# How a nanobody meets a DUF6233 domain-containing protein from Streptomyces, one variant at a time

Target, DUF6233 domain-containing protein: MNDSSTSRLDMLHFARRIAVQQVEQIDRWIAAEERRETGQAREAASRPPDPDWLIEMGLGGRDPVYVHIGGCHMAGKRSRGVDRDQALRAVTEGIDACPHCRPDTELRVLD

Starting nanobody, numbered sequentially along the chain: QVQLVESGGRLVQTGGSLRLSCAASGDISSIKTMGWFRQAPGKEREFVAAIMWSIGFDYYADSVAGRFTISRDNAKNTVALQMNSLKPEDTAIYYCAASRSHSSDGGYDYWGQGTQVTVSS

Here is the predicted structure of the unmutated complex.
């Protein structure tokens, strides 16, 4: 019952099975990478843009503290986006301009 | 000299909604901020919501954020407070107030007489 040619055929089938497993593993890696790339593109496309201007409110939400340029990392948690006209009016009506990002300088550039 | 008159306070059930209104008259061109305060029995008056009149920026106390909305009607010189998802803790006299500045240094300049809101369990 020793059959060398059947044994060789068995080895070829085994080698093929291993190669198929490797292709399947690579296909899984490709699919995972495609999902990451699609997810990154969708996330970037769906992310809202940073507001151009912010008004920061103080503790308790009662008083404005500063006007900021959008993206200012000195802006507190209670900051909310406003448009340029709102930011300009806020500064001219006595709300302090953030000393770090200086929105008062940037607002005058657009006059 | 500014006069403020509130309206709309009444009894409502928990989870209900109510809209308050405040009419301003007199020298309203001097007003920069209008807002709402409330005072529950045995408690101090507390800030609820305000809107920066010319800027159109509305803001809220943490306790009412997401439930209350302040809005203005420039044509009628009125401010409204839409109160949703009302709780028994919201029971208070609600006062309309106005300020000639955006800072509340020492309080608002003008006050209404108040309107009672009662939220039943």
């Amino acid at each position: 019952m020793n059959d060398s040619s059947t044994s060789r055929l068995d080895m070829l089938h085994f080698a093929r099975r291993i190669a198929v497993q490797q292709v399947e593993q690579i296909d899984r890696w490709i699919a995972a990478e495609e999902r990451r790339e699609t997810g990154q593109a969708r996330e970037a496309a769906s992310r809202p843009p940073d507001p151009d201007w912010l008004i920061e409110m103080g503790l308790g939400g009662r008083d404005p503290v500063y006007v900021h340029i959008g993206g200012c990392h000195m802006a507190g948690k209670r900051s909310r986006g406003v448009d340029r006209d709102q930011a300009l009016r806020a500064v001219t009506e006595g709300i302090d301009a953030c000393p770090h990002c200086r929105p008062d300088t940037e607002l005058r550039v657009l006059d | 000299q500014v006069q403020l008159v509130e309206s709309g306070g009444r009894l409502v059930q928990t989870g209900g909604s109510l809209r308050l209104s405040c009419a301003a008259s007199g020298d309203i061109s001097s007003i920069k901020t209008m807002g709402w305060f409330r005072q529950a029995p045995g408690k101090e008056r507390e800030f609820v919501a305000a809107i920066m009149w010319s800027i159109g920026f509305d803001y809220y106390a943490d306790s009412v954020a997401g439930r209350f909305t302040i809005s203005r009607d420039n044509a009628k010189n009125t401010v409204a407070l839409q109160m949703n998802s009302l709780k028994p803790e919201d029971t208070a006299i609600y006062y309309c107030a106005a300020s000639r500045s955006h800072s509340s240094d020492g309080g608002y300049d003008y006050w209404g007489q108040g309107t009672q809101v009662t939220v039943s369990s």

Every structure and every outcome described here was computed, not measured, so each statement about binding is a prediction.

## 1. F57Q/H102Y

The starting design is the first incumbent, and this variant changes F57 in CDR2 to glutamine and H102 in CDR3 to tyrosine. The pair is strongly disfavored by the calculation, and the incumbent stays. F57 lies against the target's I55, M57, R80 and V82, while H102 packs on the target's E93 and I95 and hydrogen-bonds to E93. With both mutations, the model no longer settles on a reliable placement for either residue. Glutamine is polar and has no ring, which probably suits the nonpolar I55, M57 and V82 poorly.

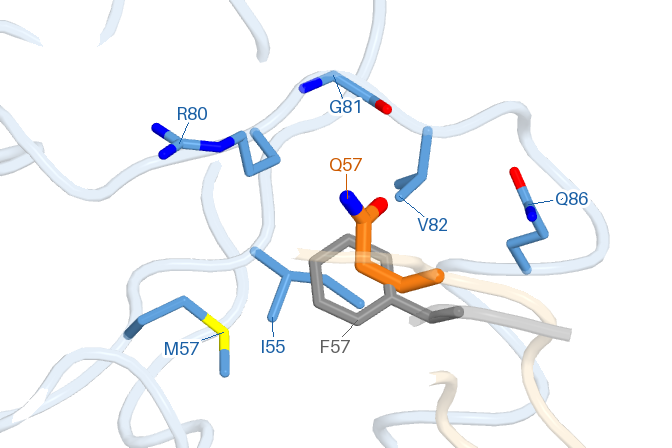
F57Q, with the old side chain in gray, the new one in orange and target residues I55, M57, R80 and V82 in blue. In every panel, a dashed line is a polar contact in that particular model; the discussion ignores those that don't recur across predictions.

## 2. Y59D/H102F

Here Y59, at the end of CDR2, becomes aspartate, and H102 becomes phenylalanine. The variant is expected to be a much weaker binder than the incumbent, which is kept. Y59 packs on the target's M57 and R62, and H102 on the target's E93 and I95. Neither replacement has a dependable modelled position. An aspartate could in principle attract R62, but its charge is a likely poor match for M57. The two mutations cannot be separated here.

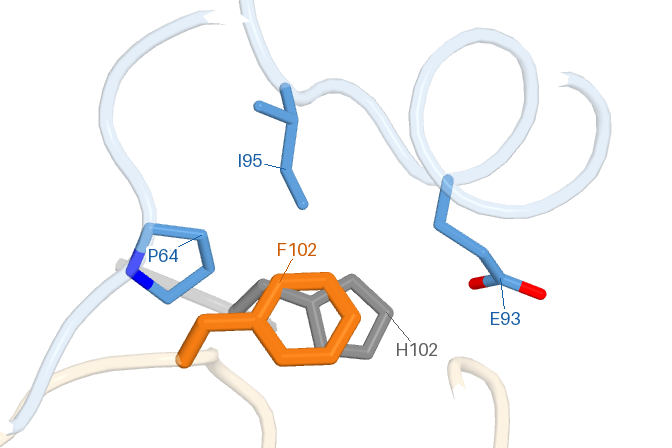
H102F beside target residues P64, E93 and I95.

## 3. M52L/I55Q

Two CDR2 residues change together: M52 to leucine and I55 to glutamine. The predicted effect is strongly negative, so neither mutation is carried forward. M52 packs on the target's P64 and I95. I55 sits on the helix residues Q86, R89 and A90, and its backbone also hydrogen-bonds to Q86. The model gives no trustworthy placement for the new side chains. Leucine resembles methionine in being nonpolar, whereas glutamine swaps a greasy side chain for a polar one, so Q55 is the likelier problem, though this variant does not prove it.

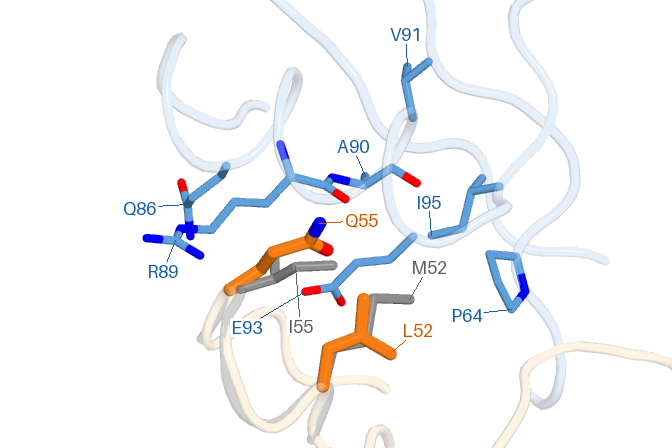
M52L and I55Q, laid onto the earlier design's pose, near target residues P64, Q86, R89, A90 and I95.

## 4. S54G/F57L

This variant shortens S54 to glycine and turns F57 into leucine, both in CDR2. It is predicted to be very harmful, and the incumbent is unchanged. S54 hydrogen-bonds to the target's E93; glycine, with no side chain to do so, instead makes a backbone hydrogen bond to the target's R89. L57 still packs on the target's I55, R80 and V82 but no longer on M57, and the binder's M52 loses its packing on I95. Leucine is smaller than phenylalanine and not aromatic, which may explain the lost contact with M57.

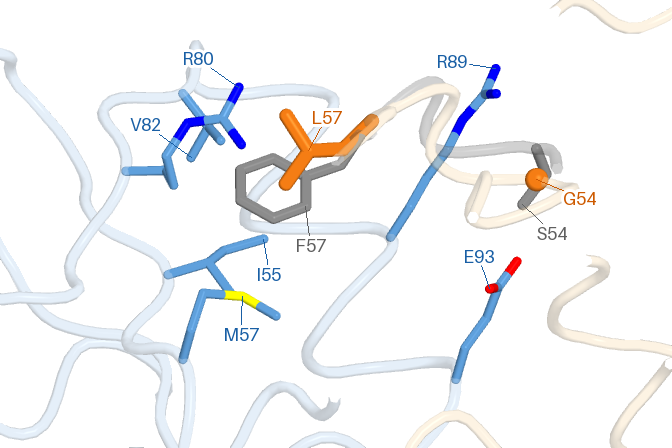
S54G and F57L near target residues I55, M57, R80, V82, R89 and E93.

## 5. I55W/S103K/S104Y

Three mutations arrive at once: I55W in CDR2, then S103K and S104Y in CDR3. The calculation disfavors the combination heavily; the incumbent holds its place. I55 rests on the target's Q86, R89 and A90. S103 makes only light contact with the target's D63, while S104 hydrogen-bonds to R62 and D63, using its backbone as well for D63. None of the three replacements is placed reliably. Tryptophan is far bulkier than isoleucine and may not fit the same space, but blame cannot be divided among the three.

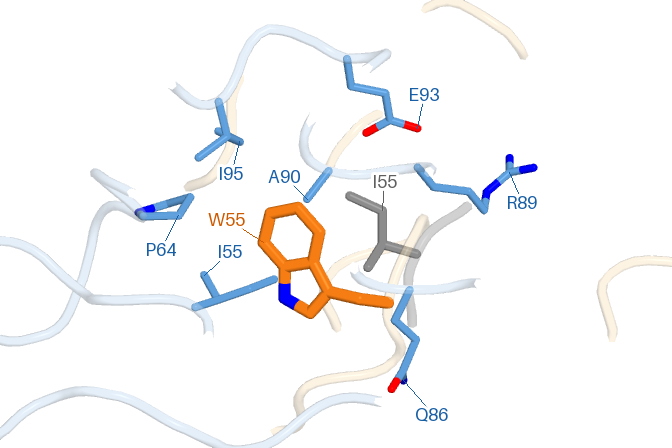
I55W near target residues P64, Q86, R89, A90, E93 and I95.

## 6. F57Y/H102Y

Both residues become tyrosine: F57 in CDR2 and H102 in CDR3. The change is predicted to be roughly harmless, neither gain nor loss, and the incumbent is retained. Y57 packs on the same target residues as F57 did: I55, M57, R80 and V82. Y102 keeps the hydrogen bond to E93 and the packing on E93 and I95, and adds P64. Elsewhere, the binder's M52 trades I95 for M57, and its D62 loses a salt bridge with the target's R78.

This variant differs from F57Q/H102Y only at position 57, so in the presence of Y102 the model clearly prefers tyrosine to glutamine there. A retained aromatic ring is the probable reason.

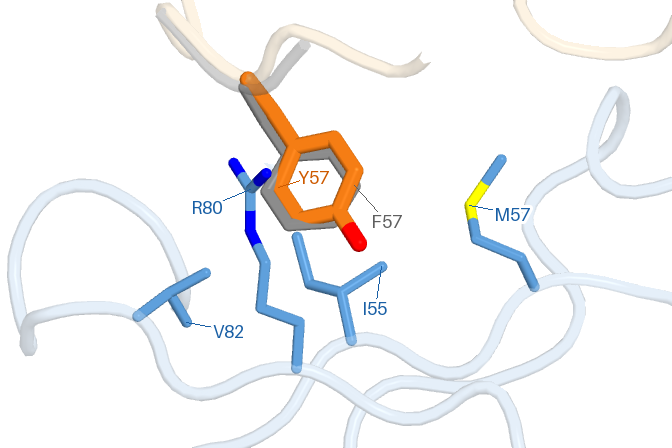
F57Y against target residues I55, M57, R80 and V82.

## 7. D58Y/S103L/S104E

D58 in CDR2 becomes tyrosine, while S103 and S104 in CDR3 become leucine and glutamate. This is expected to be a far weaker binder, and the incumbent remains in place. D58 forms a salt bridge with the target's R80, plus a backbone hydrogen bond to it. S104 bonds to the target's R62 and D63, and S103 only grazes D63. The modelled positions of all three new residues are unreliable. Tyrosine has no negative charge to pair with R80, a plausible cost, though not one this trial isolates.

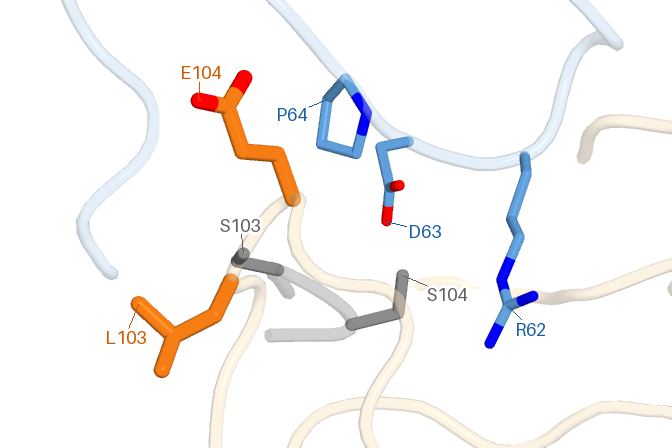
S103L and S104E, laid onto the earlier design's pose, near target residues R62, D63 and P64.

## 8. Y59T/H102R

Y59 is cut down to threonine and H102 is replaced by arginine. The predicted effect is negative by a wide margin, leaving the incumbent as it was. Y59 had packed on the target's M57 and R62, and H102 had both packed on and hydrogen-bonded to E93. Arginine's positive charge might seem to suit E93, yet the model finds no dependable position for R102 or T59. The contacts do not explain why.

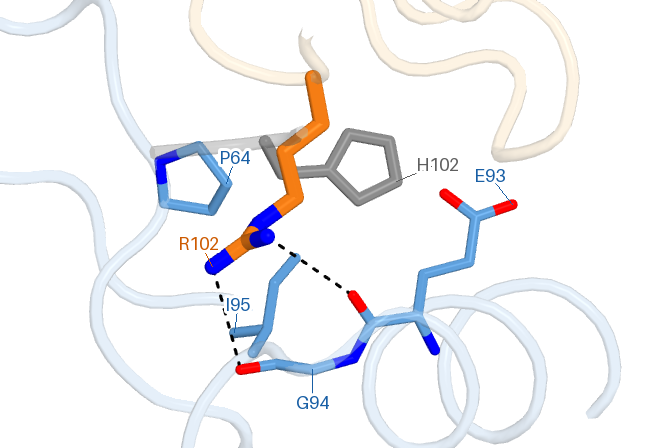
H102R near target residues P64, E93, G94 and I95.

## 9. M52R/I55L/F57I

All three mutations are in CDR2: M52 to arginine, I55 to leucine and F57 to isoleucine. The calculation strongly disfavors this variant, and nothing is carried forward. In the incumbent, M52 packs on the target's P64 and I95, I55 on Q86, R89 and A90, and F57 on I55, M57, R80 and V82. The model loses a credible placement for all three. R52 puts a positive charge where the neighbors are nonpolar, a likely mismatch, but the other two mutations could matter as much.

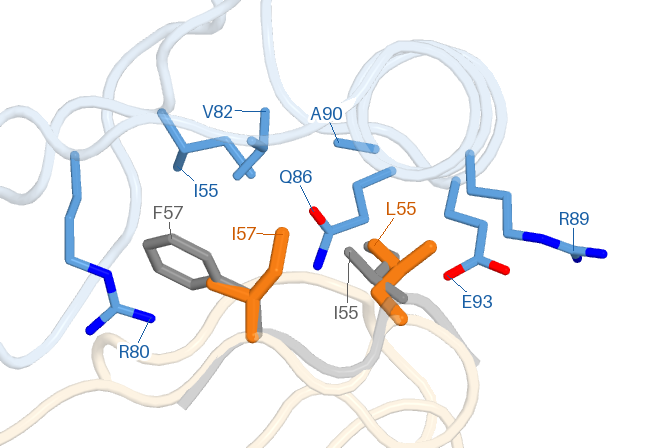
I55L and F57I, laid onto the earlier design's pose, near target residues I55, R80, V82, Q86, R89 and A90.

## 10. Y59G/S104R

Y59 becomes glycine and S104 becomes arginine. The variant is predicted to be highly harmful, so the incumbent stands. Y59 packs on the target's M57 and R62; S104 hydrogen-bonds to the target's R62 and D63. Neither new residue is positioned with any certainty. Glycine has no side chain with which to replace the tyrosine's packing, which may contribute, although R104 changes the interface at the same time.

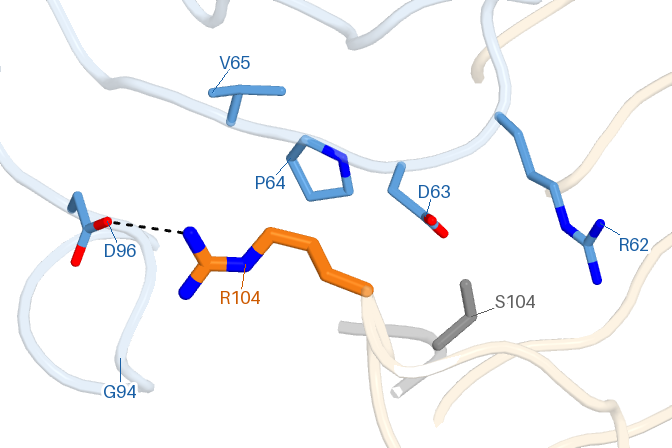
S104R near target residues R62, D63, P64, V65, G94 and D96.

## 11. G56S/S104A

G56 in CDR2 gains a serine side chain, and S104 in CDR3 is reduced to alanine. The result is expected to be a weaker binder, a clear loss though not among the most severe, and the incumbent is kept. Position 56 touches the target's Q86 only lightly before and after. Position 104 changes more: the hydrogen bonds to R62 and D63 disappear, leaving a faint contact with D63. Alanine's side chain cannot hydrogen-bond, which probably accounts for part of the loss.

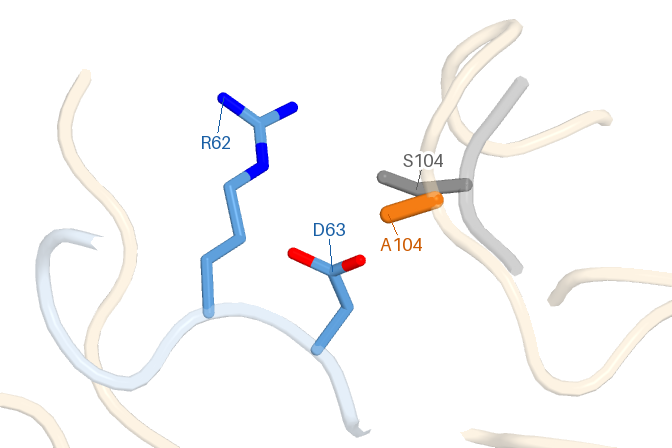
S104A beside target residues R62 and D63.

## 12. H102Y/S104R

Two CDR3 residues change: H102 to tyrosine and S104 to arginine. The predicted effect is strongly negative, and the incumbent does not move. Y102 preserves its predecessor's packing on the target's E93 and I95 and its hydrogen bond to E93. The binder's K32 even gains a salt bridge with E93. R104, however, loses the serine's bonds to R62 and D63 and merely brushes D63. Its positive charge beside the target's like-charged R62 is a possible drawback. Y102 was tolerated alongside Y57, which also points toward R104, without settling the matter.

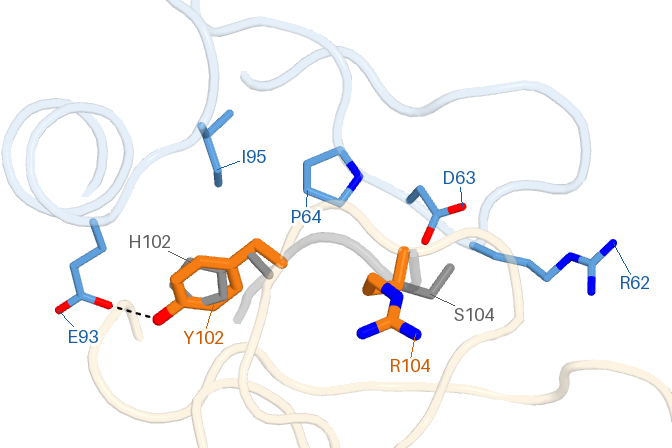
H102Y and S104R near target residues R62, D63, P64, E93 and I95.

## 13. F57L/Y59S

In CDR2, F57 becomes leucine and Y59 becomes serine. The pair is disfavored by the calculation, plainly but not drastically, and the incumbent survives. L57 keeps contact with the target's I55 and R80 but loses M57 and V82. S59 gives up the tyrosine's packing on M57 and R62 for light contacts with G61, R62 and R80. The binder's M52 also loses I95. Leucine's smaller, non-aromatic side chain probably covers less of the target, as it did beside G54.

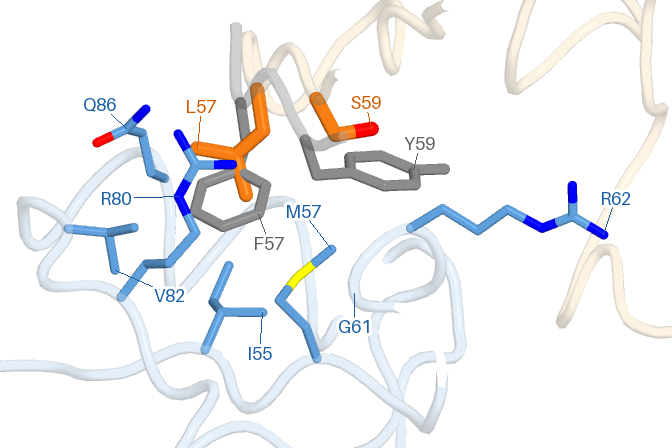
F57L and Y59S near target residues I55, M57, G61, R62, R80 and V82.

## 14. S104H/G107L

Within CDR3, S104 becomes histidine and G107 becomes leucine. The model sees almost no difference in expected binding, so the incumbent is retained. H104 keeps a hydrogen bond to the target's D63 and packs on it, but the bond to R62 is gone. Position 107 has no steady target contact with either residue. The binder's F37 also stops packing on R62. Histidine is polar and can still bond to D63, which may be why it is tolerated.

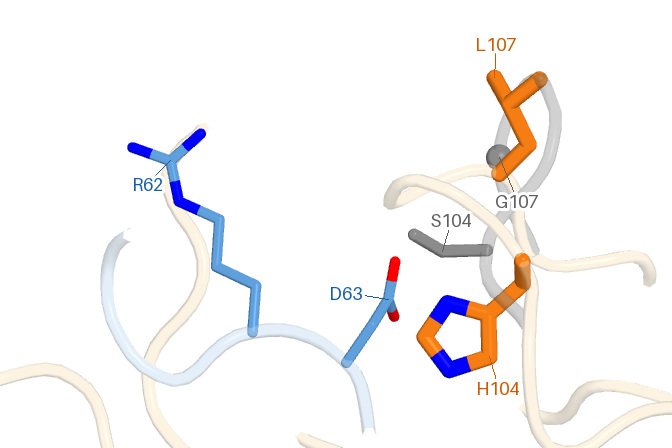
S104H and G107L near target residues R62 and D63.

## 15. M52L/Y59S/H102F

This variant combines M52L and Y59S in CDR2 with H102F in CDR3. It is predicted to be helpful, a clear improvement, and becomes the new incumbent with all three mutations. L52 keeps P64 but not I95. S59 packs on the target's M57, and its side chain hydrogen-bonds to the backbone of G61. F102 gives up the histidine's hydrogen bond to E93 but packs on P64, E93 and I95, while the binder's K32 gains a salt bridge with E93. Phenylalanine's nonpolar ring probably suits P64 and I95, but the gain belongs to the trio.

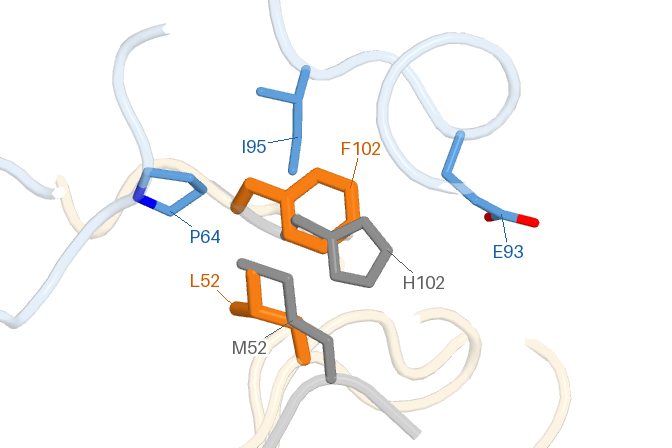
M52L and H102F near target residues P64, E93 and I95.

## 16. T33I/S103N

Added to the new incumbent are T33I in CDR1 and S103N in CDR3. The calculation favors the pair by a clear margin, so both are carried forward. T33 had no steady contact with the target; I33 lightly touches R62, D63 and P64. Position 103 grazes D63 before and after. The backbone hydrogen bond from the binder's G56 to Q86 is lost. These modest changes do not fully explain the improvement.

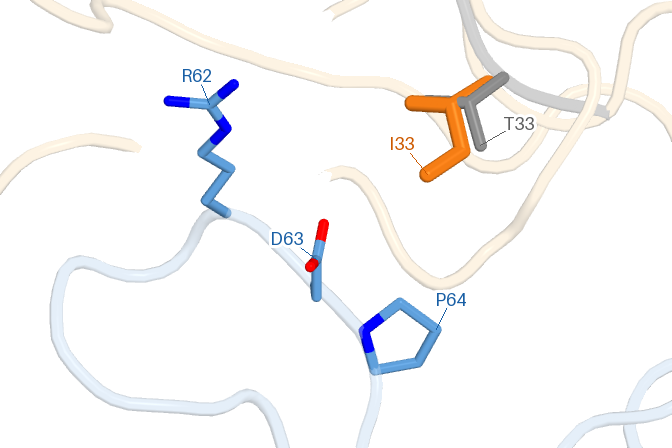
T33I near target residues R62, D63 and P64.

## 17. I55Q/F102M/S104I

Now I55 becomes glutamine, F102 methionine and S104 isoleucine. This is expected to be a much weaker binder, and the incumbent from the previous trial stays. I55 packs on the target's Q86, R89 and A90, F102 on P64, E93 and I95, and S104 hydrogen-bonds to R62 and D63. No replacement has a reliable modelled position. Isoleucine's side chain cannot make hydrogen bonds as serine's can, one probable cost among three changes.

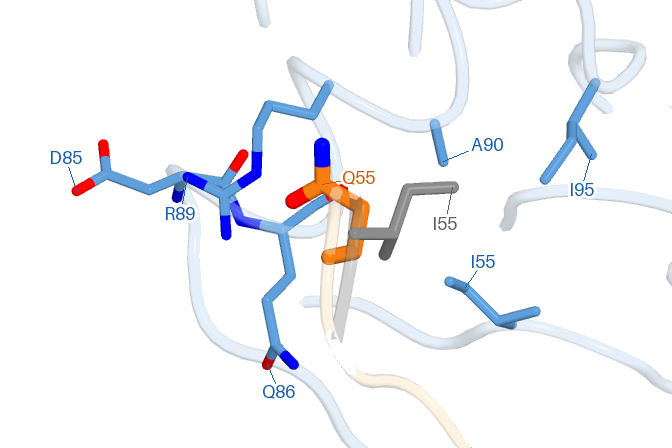
I55Q, laid onto the earlier design's pose, near target residues I55, D85, Q86, R89, A90 and I95.

## 18. D105E/Y108Q

Both mutations are in CDR3: D105 to glutamate and Y108 to glutamine. The predicted effect is positive, again a clear step, and the variant becomes the incumbent. D105 had sat close to the target's D63, which carries the same charge; E105 has no steady contact. Y108 only skimmed R62, whereas Q108 hydrogen-bonds to it, a plausible benefit of its polar side chain. Around them, I33 now packs on R62, F47 adds G60, and K32 adds a hydrogen bond to the backbone of E93. F37 and S104 lose contacts with R62.

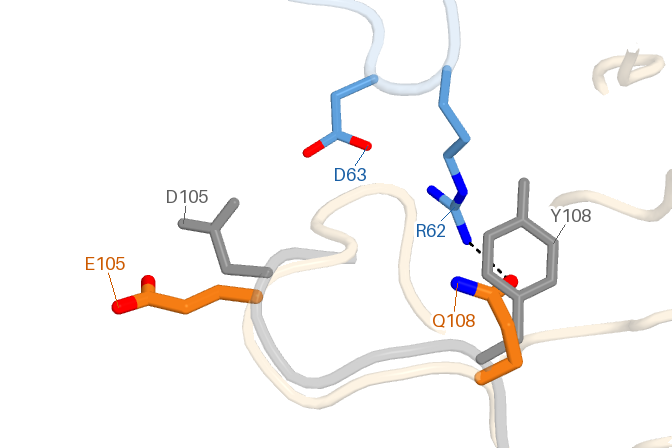
D105E and Y108Q near target residues R62 and D63.

## The best design

The last variant is the best overall, and is predicted to bind far better than the start. It carries T33I, M52L, Y59S, H102F, S103N, D105E and Y108Q.

Final design: QVQLVESGGRLVQTGGSLRLSCAASGDISSIKIMGWFRQAPGKEREFVAAILWSIGFDSYADSVAGRFTISRDNAKNTVALQMNSLKPEDTAIYYCAASRSFNSEGGQDYWGQGTQVTVSS

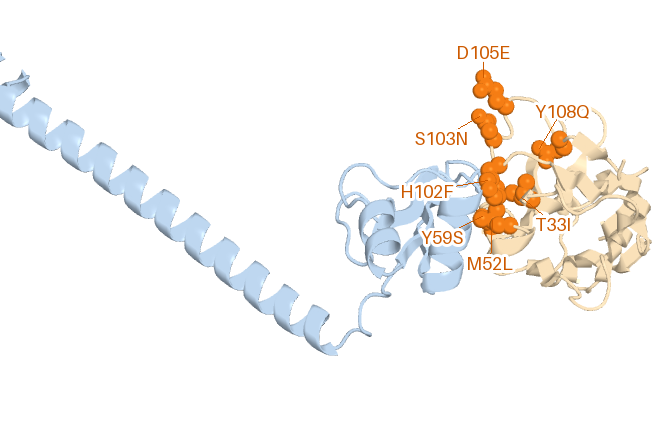
The whole final complex, with the target in pale blue, the binder in pale orange and the side chains that differ from the start as orange spheres.

## What this target wants from a binder

The predictions favor a nonpolar CDR2 anchored by two residues. Position 55 should stay isoleucine, against the target's Q86, R89 and A90: glutamine, tryptophan and leucine appear only in strongly disfavored variants, though always with other mutations. Position 57 wants an aromatic ring against I55, M57, R80 and V82. Phenylalanine and tyrosine serve; glutamine, leucine and isoleucine are best avoided.

Around them, D58 pairs with R80 and S54 bonds to E93, and the single replacement tried at each came in a losing combination. Position 59 can be a small, polar serine, but only alongside L52 and F102 did it feature in a gain. Position 52 accepts leucine in that setting; arginine looks risky.

In CDR3, position 102 favors an aromatic side chain near P64, E93 and I95. Phenylalanine joins the improved design, and tyrosine is tolerated in one pairing, while arginine and methionine appear only in losing ones. Position 104 needs a modest polar side chain that can bond to D63. Serine is the safest choice and histidine seems acceptable, but alanine, isoleucine, tyrosine, glutamate and arginine all accompany losses. Finally, I33 and Q108 give R62 useful partners, though each arrived with a second mutation, so their separate worth remains open.